The target is a DUF6883 domain-containing protein from Prosthecobacter sp.: MKLPGSQDAIVEIEKLSDYSLSPDHPVGKHKARVFEASLGLRQDHAEEIQRRLLEAARTYECIATKLTPHGQHYEMDFMFTRAGKSALVRAVWIIRHGEKSPRLVTFHVL

The starting design is a 93-residue minibinder: DKKIKEFIKKIKKQLPIMQKKFQKLKKKLKKKKKKKKKGKKKLEEELELILSAPMLPVITELEIEIGDDQELEQIKAKQFSKMFEKFIKELLA

The target's site has a helical side, including Tyr19, Val27, His30, Lys31, Arg33 and Val34, and a strand side, including His73, Val92, Arg96, Thr106 and His108. The binder's second helix lies across both, with its third helix beside Val27 and His30. All structures and binding effects here come from computation, not experiment. Each trial alters the binder's working design, the best so far, and substitutions carry forward only where stated.

Problem. Binder Leu56 nestles among the target's His30, Lys31, Val34 and His108. What does isoleucine in place of Leu56 do?

Solution. Computed binding goes down, and the binder's placement becomes uncertain. Isoleucine is equally hydrophobic but branches nearer the backbone, so shape probably matters here.

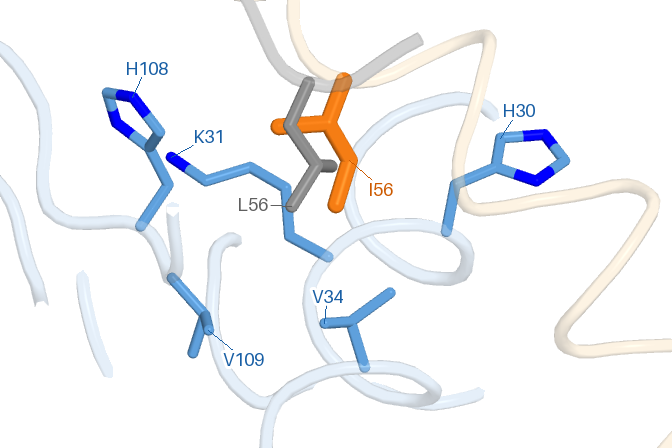
Isoleucine in place of Leu56 near target His30, Lys31, Val34 and His108, with the old side chain gray, the new orange and the target blue. Dashes in these pictures mark polar contacts in a single prediction; some don't hold up in repeat predictions, and the text doesn't count them.

Problem. Binder Ser52 hydrogen-bonds to target His30, Phe84 rests against that histidine, and Asp68 forms a salt bridge with target Arg96. What follows from threonine in place of both Ser52 and Phe84, and glutamine in place of Asp68?

Solution. The predicted loss is large, with no reliable pose. Removing a charge and an aromatic ring could both hurt, but their effects cannot be separated.

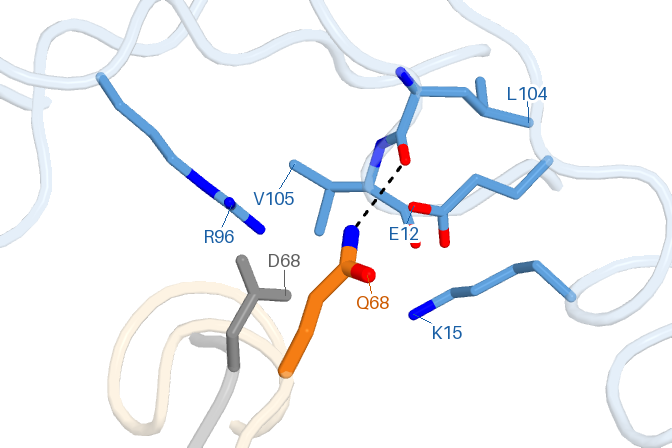
Glutamine in place of Asp68, with target Lys15 and Arg96.

Problem. Consider glycine in place of Ala53, leucine in place of Glu65 and glutamate in place of Ile66. The originals only graze the target, at Val34, at Lys66 and His70, and at His70 respectively. Do such edge positions matter?

Solution. Together they bring a predicted loss and an unsettled pose. Glycine may loosen the helix, though any of the three could be responsible.

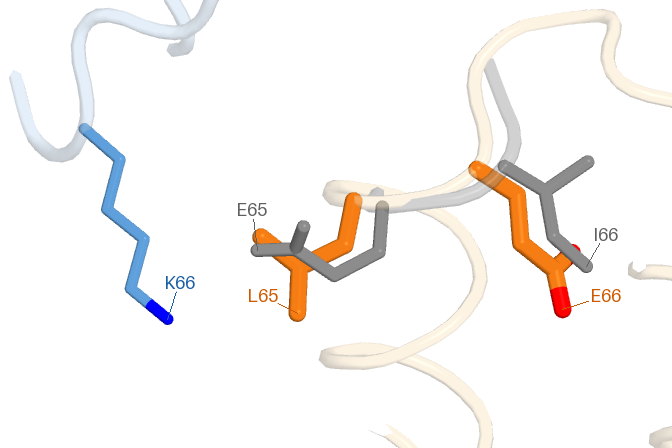
Leucine in place of Glu65 and glutamate in place of Ile66, with target Lys66.

Problem. Binder Glu48 pairs with target Arg33, Ile64 sits against His73 and Val92, and Gly67 brushes His70. How do asparagine in place of Glu48, threonine in place of Ile64 and leucine in place of Gly67 fare?

Solution. Computed binding falls, and no dependable arrangement emerges. Losing a salt bridge and putting a hydroxyl against a nonpolar patch are plausible costs.

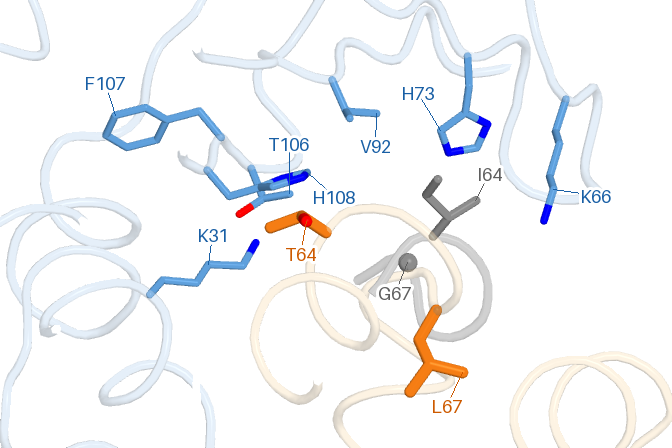
Threonine in place of Ile64 and leucine in place of Gly67, overlaid on the earlier pose near target His73, Val92 and Thr106.

Problem. This trial puts phenylalanine in place of Leu56, the residue beside target His30 and Val34, with aspartate in place of Glu61 and glutamine in place of Glu73. Those glutamates lightly touch target Lys66 and His25. What happens?

Solution. Computed binding drops steeply, leaving the pose in doubt. The ring may fit leucine's space poorly, although it is not tested alone.

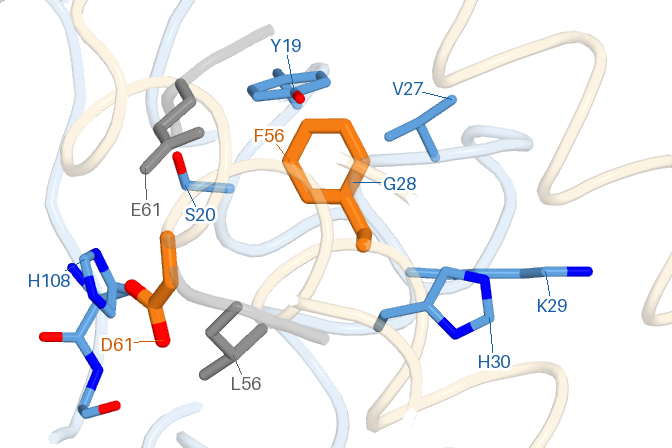
Phenylalanine in place of Leu56 and aspartate in place of Glu61, overlaid on the earlier pose near target Val27, His30 and His108.

Problem. Binder Glu65 skims the target's Lys66 and His70. What about serine in place of Glu65?

Solution. The predicted gain is large, and Ser65 joins the working design. Serine only brushes His70, while binder Glu61 now lies near the like-charged target Glu75. These contacts do not explain the gain.

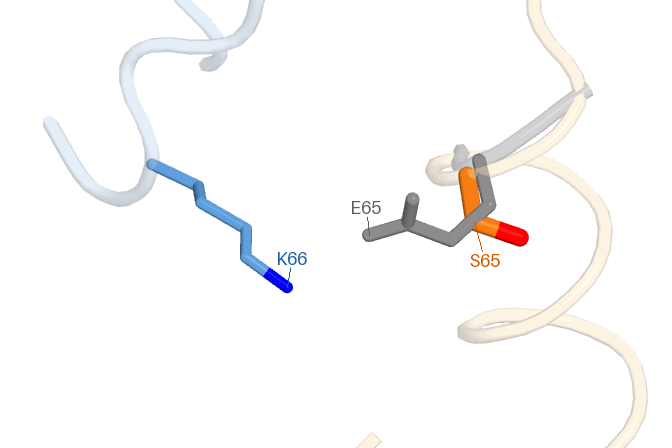
Serine in place of Glu65, with target Lys66.

Problem. Binder Gly67, in the loop after the second helix, makes only glancing contact with target His70. What does tyrosine in place of Gly67 bring?

Solution. It brings a large predicted loss and no trustworthy pose. With these neighbors, the loop may be unable to seat a bulky ring.

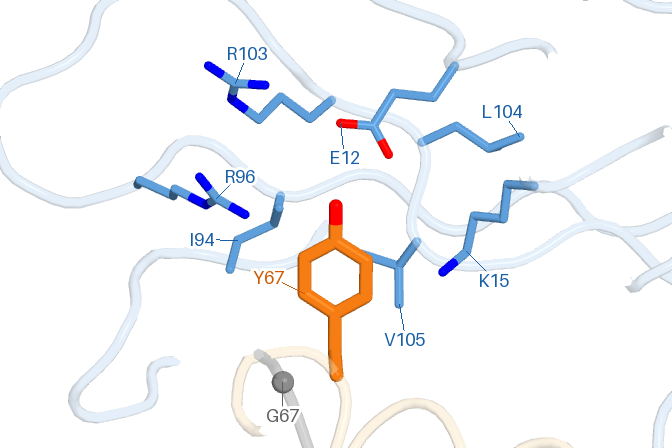
Tyrosine in place of Gly67, with target Ile94, Arg96 and Val105.

Problem. Binder Met55, Leu72 and Glu73 have no lasting contact with the target in the working design. What comes of phenylalanine in place of Met55, alanine in place of Leu72 and glutamine in place of Glu73?

Solution. Computed binding goes down sharply, and the placement is unclear. Contacts offer no explanation; the binder's own packing may suffer.

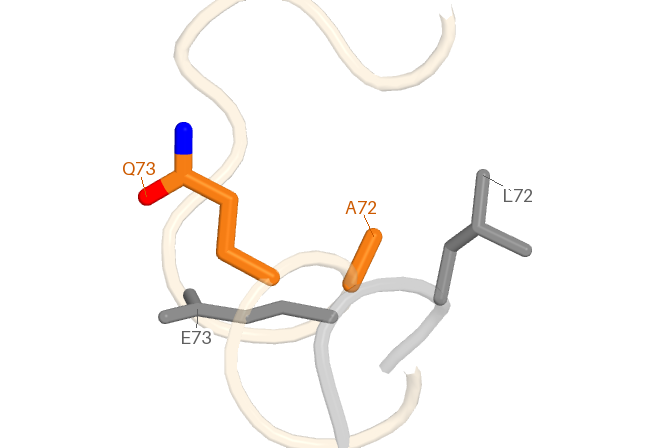
Glutamine in place of Glu73 and alanine in place of Leu72, with no target residue close enough to draw.

Problem. Binder Lys3 grazes target Glu75, and Ser52 now hydrogen-bonds to His30 and Arg33. Binder Glu63 hydrogen-bonds to Tyr19 and Thr106 and pairs with Lys31. What of arginine in place of Lys3, glycine in place of Ser52 and leucine in place of Glu63?

Solution. A large predicted loss follows, without a secure pose. Leucine can supply none of glutamate's polar bonds, making it a likely cause, but glycine also removes serine's hydroxyl.

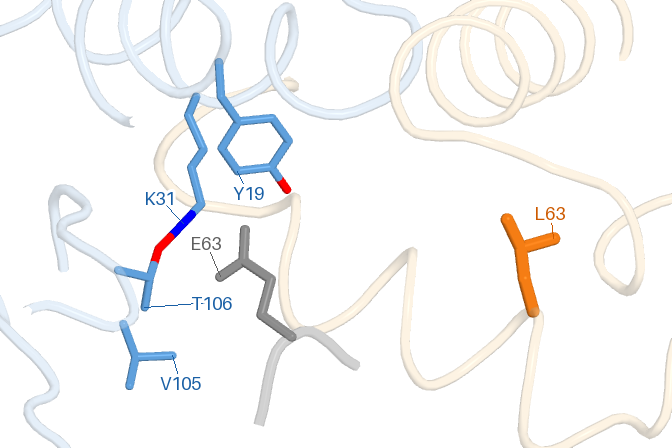
Leucine in place of Glu63, overlaid on the earlier pose near target Tyr19, Lys31 and Thr106.

Problem. Binder Ile66 brushes target His70, Asp68 pairs with Arg96, and Phe84 leans on His30. How does the design respond to phenylalanine in place of Ile66, glutamate in place of Asp68 and leucine in place of Phe84?

Solution. Computed binding falls far, and the pose is unresolved. Each substitution keeps its charge or hydrophobic character, suggesting that length or shape matters somewhere among them.

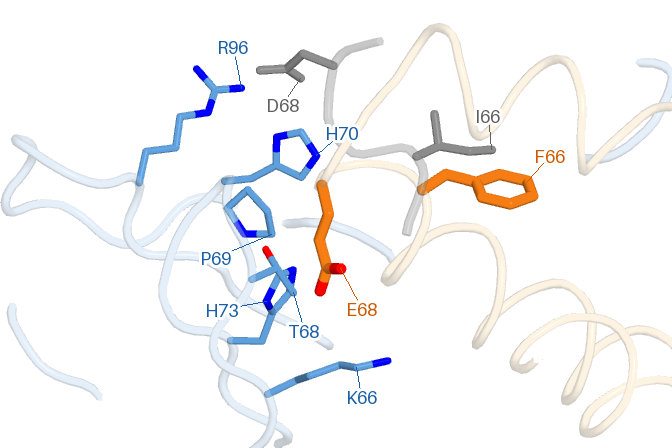
Glutamate in place of Asp68 and phenylalanine in place of Ile66, overlaid on the earlier pose near target His70 and Arg96.

Problem. Binder Ser52 and Phe80 both touch target His30, and Asp68 holds Arg96. What results from alanine in place of Ser52, methionine in place of Asp68 and histidine in place of Phe80?

Solution. The predicted loss is again large and the placement doubtful. Alanine and methionine cannot make the side-chain polar bonds they replace, so the damage may be shared.

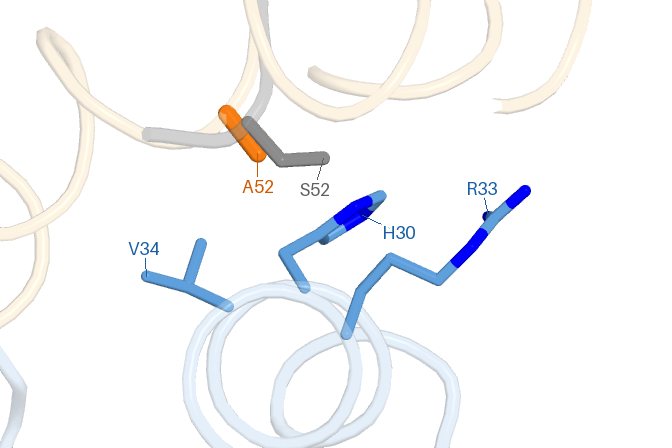
Alanine in place of Ser52, with target His30, Arg33 and Val34.

Problem. Binder Leu56 and Phe80 pack against target His30, while Thr60 touches Thr106 and hydrogen-bonds to His108. What do glycine in place of Leu56, phenylalanine in place of Thr60 and threonine in place of Phe80 do?

Solution. Computed binding plunges, and no convincing pose remains. The trial probably uncovers His30 while crowding the target's strands.

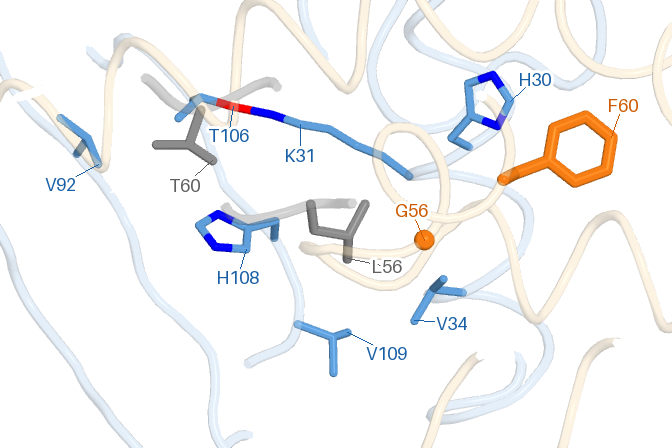
Glycine in place of Leu56 and phenylalanine in place of Thr60, overlaid on the earlier pose near target His30, Thr106 and His108.

Problem. Binder Thr60 meets target Thr106 and His108, Gly67 skims His70, and Lys76 has no regular partner on the target. What about alanine in place of Thr60, tyrosine in place of Gly67 and phenylalanine in place of Lys76?

Solution. Computed binding goes up, and all three enter the working design. Tyr67 lies against target His70, Ile94 and Val105 and hydrogen-bonds to Arg96. Phe76 covers Val27, Ala60 touches His108 without threonine's hydrogen bond, and binder Met55 reaches His30. Meanwhile, binder Leu49 and Ser52 release Arg33, and Leu56 leaves His108.

The same tyrosine alone gives a large predicted loss, so its effect depends on one or both companions. Perhaps the smaller alanine or the new phenylalanine shifts the binder enough to seat the ring.

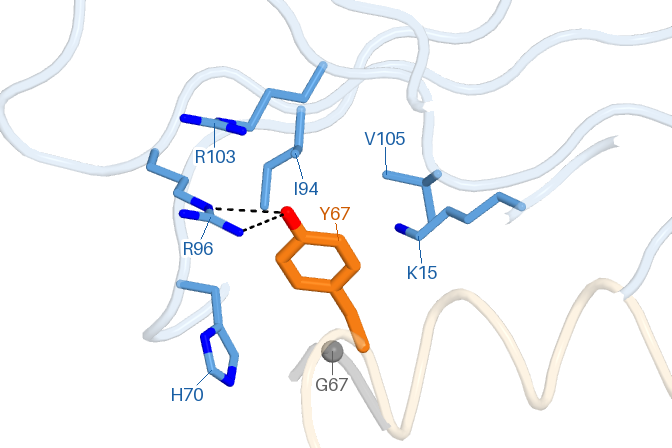
Tyrosine in place of Gly67, with target His70, Ile94, Arg96 and Val105.

Problem. Binder Leu91, late in the third helix, makes no consistent target contact. Does valine in place of Leu91 matter?

Solution. It does, with a large predicted loss. Valine makes no lasting contact either; being shorter and less suited to helices, it may weaken the fold.

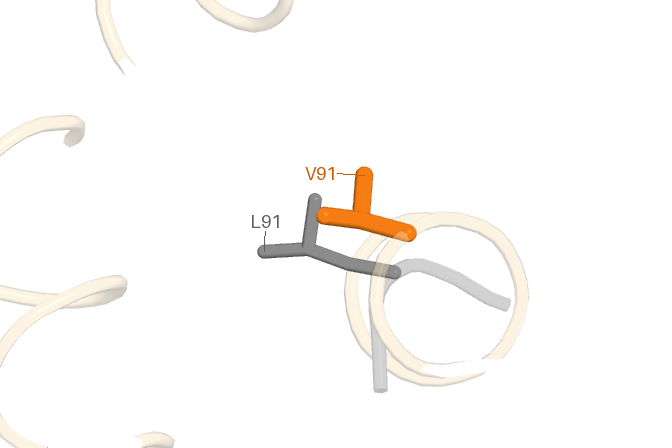
Valine in place of Leu91, with no target residue close enough to draw.

Problem. Binder Gln19, Phe22 and Gln23, in the first helix, do not engage the target. What follows from glutamate in place of Gln19, tyrosine in place of Phe22 and asparagine in place of Gln23?

Solution. Computed binding is essentially unchanged, and the working design stays. The new residues also sit outside the interface, which may explain the tolerance.

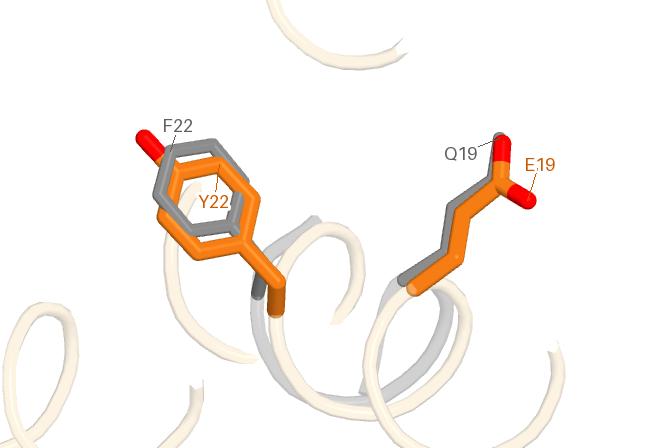
Glutamate in place of Gln19 and tyrosine in place of Phe22, with no target residue close enough to draw.

Problem. Binder Asp68 still forms its salt bridge with target Arg96. What does glycine in place of Asp68 do by itself?

Solution. Computed binding drops sharply. The bridge disappears, glycine merely grazes His70, and binder Met55 leaves His30. Every trial replacing Asp68 gives a predicted loss, even one retaining the charge, so aspartate's reach may matter too.

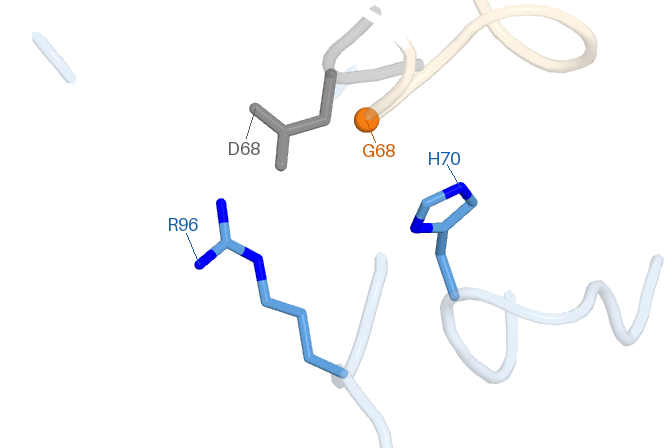
Glycine in place of Asp68, with target His70 and Arg96.

Problem. Binder Met83, in the third helix, has no persistent target contact. How does glutamine in place of Met83 fare?

Solution. A large predicted loss results, though glutamine also stays off the target. A polar amide may disturb packing that supports neighboring binder Phe80 and Phe84.

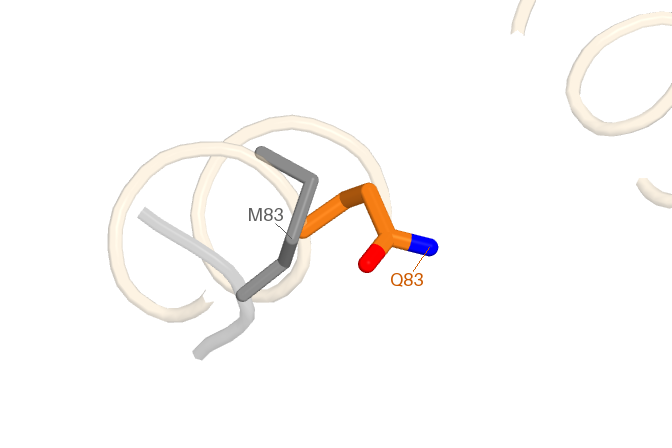
Glutamine in place of Met83, with no target residue close enough to draw.

Problem. Binder Glu85 likewise holds no target residue. What about aspartate in place of Glu85?

Solution. Computed binding goes down, with no new contact. Aspartate keeps the charge but favors helices less, a possible reason.

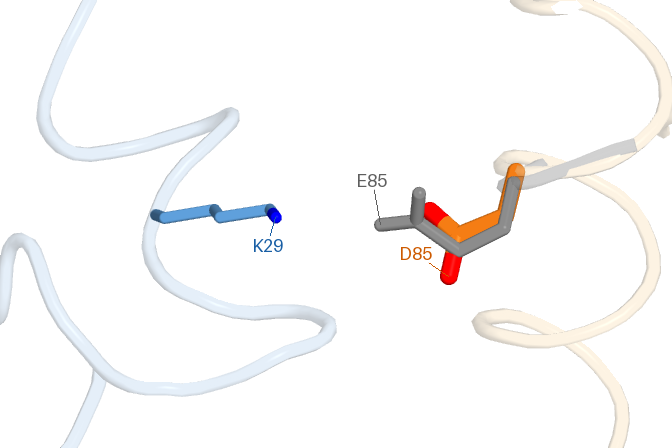
Aspartate in place of Glu85, with target Lys29.

Problem. Binder Ala77 lightly touches target Pro26 and Val27. What happens with glycine in place of Ala77?

Solution. The predicted loss is large, although glycine keeps those light contacts and binder Ser52 regains its hydrogen bond to Arg33. Glycine probably loosens the helix carrying Phe76 and Phe80.

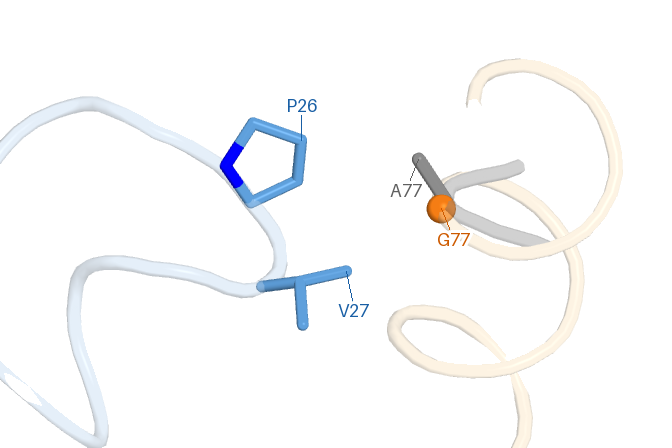
Glycine in place of Ala77, with target Pro26 and Val27.

The best design overall carries Ala60, Ser65, Tyr67 and Phe76, with a confidently modelled interface and a large predicted gain over the start: DKKIKEFIKKIKKQLPIMQKKFQKLKKKLKKKKKKKKKGKKKLEEELELILSAPMLPVIAELEISIYDDQELEQIFAKQFSKMFEKFIKELLA

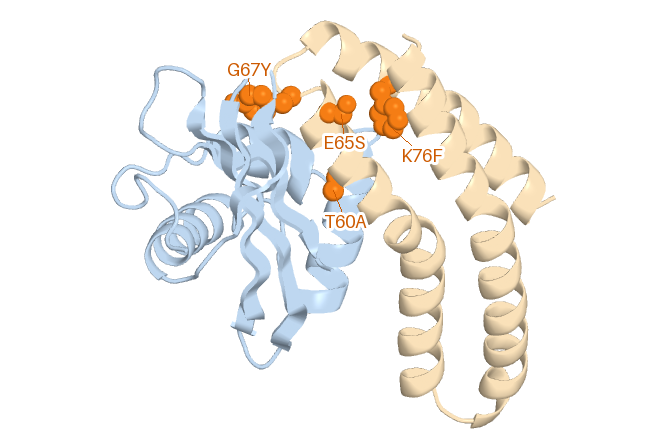
The final complex, with the target pale blue, the binder pale orange and side chains differing from the start as orange spheres.

On the target's helical side, the predictions favor hydrophobic cover of Val27, His30 and Val34 by binder Leu49, Met55, Leu56, Ile59, Phe76, Phe80 and Phe84, with leucine preferred to isoleucine at 56. They favor polar partners nearby: Ser52 for target His30, and Glu63 for target Tyr19, Lys31 and Thr106. Many of these preferences rest on modelled contacts or grouped substitutions.

On the strand side, they favor nonpolar Ile64 against target Val92, Asp68 paired with target Arg96, and serine over glutamate at binder position 65. Tyr67 is favored together with Ala60 and Phe76, but not alone. The predictions argue against removing the charge at binder position 68 and against changes likely to weaken the third helix, at Ala77, Met83, Glu85 or Leu91, even where these scarcely meet the target.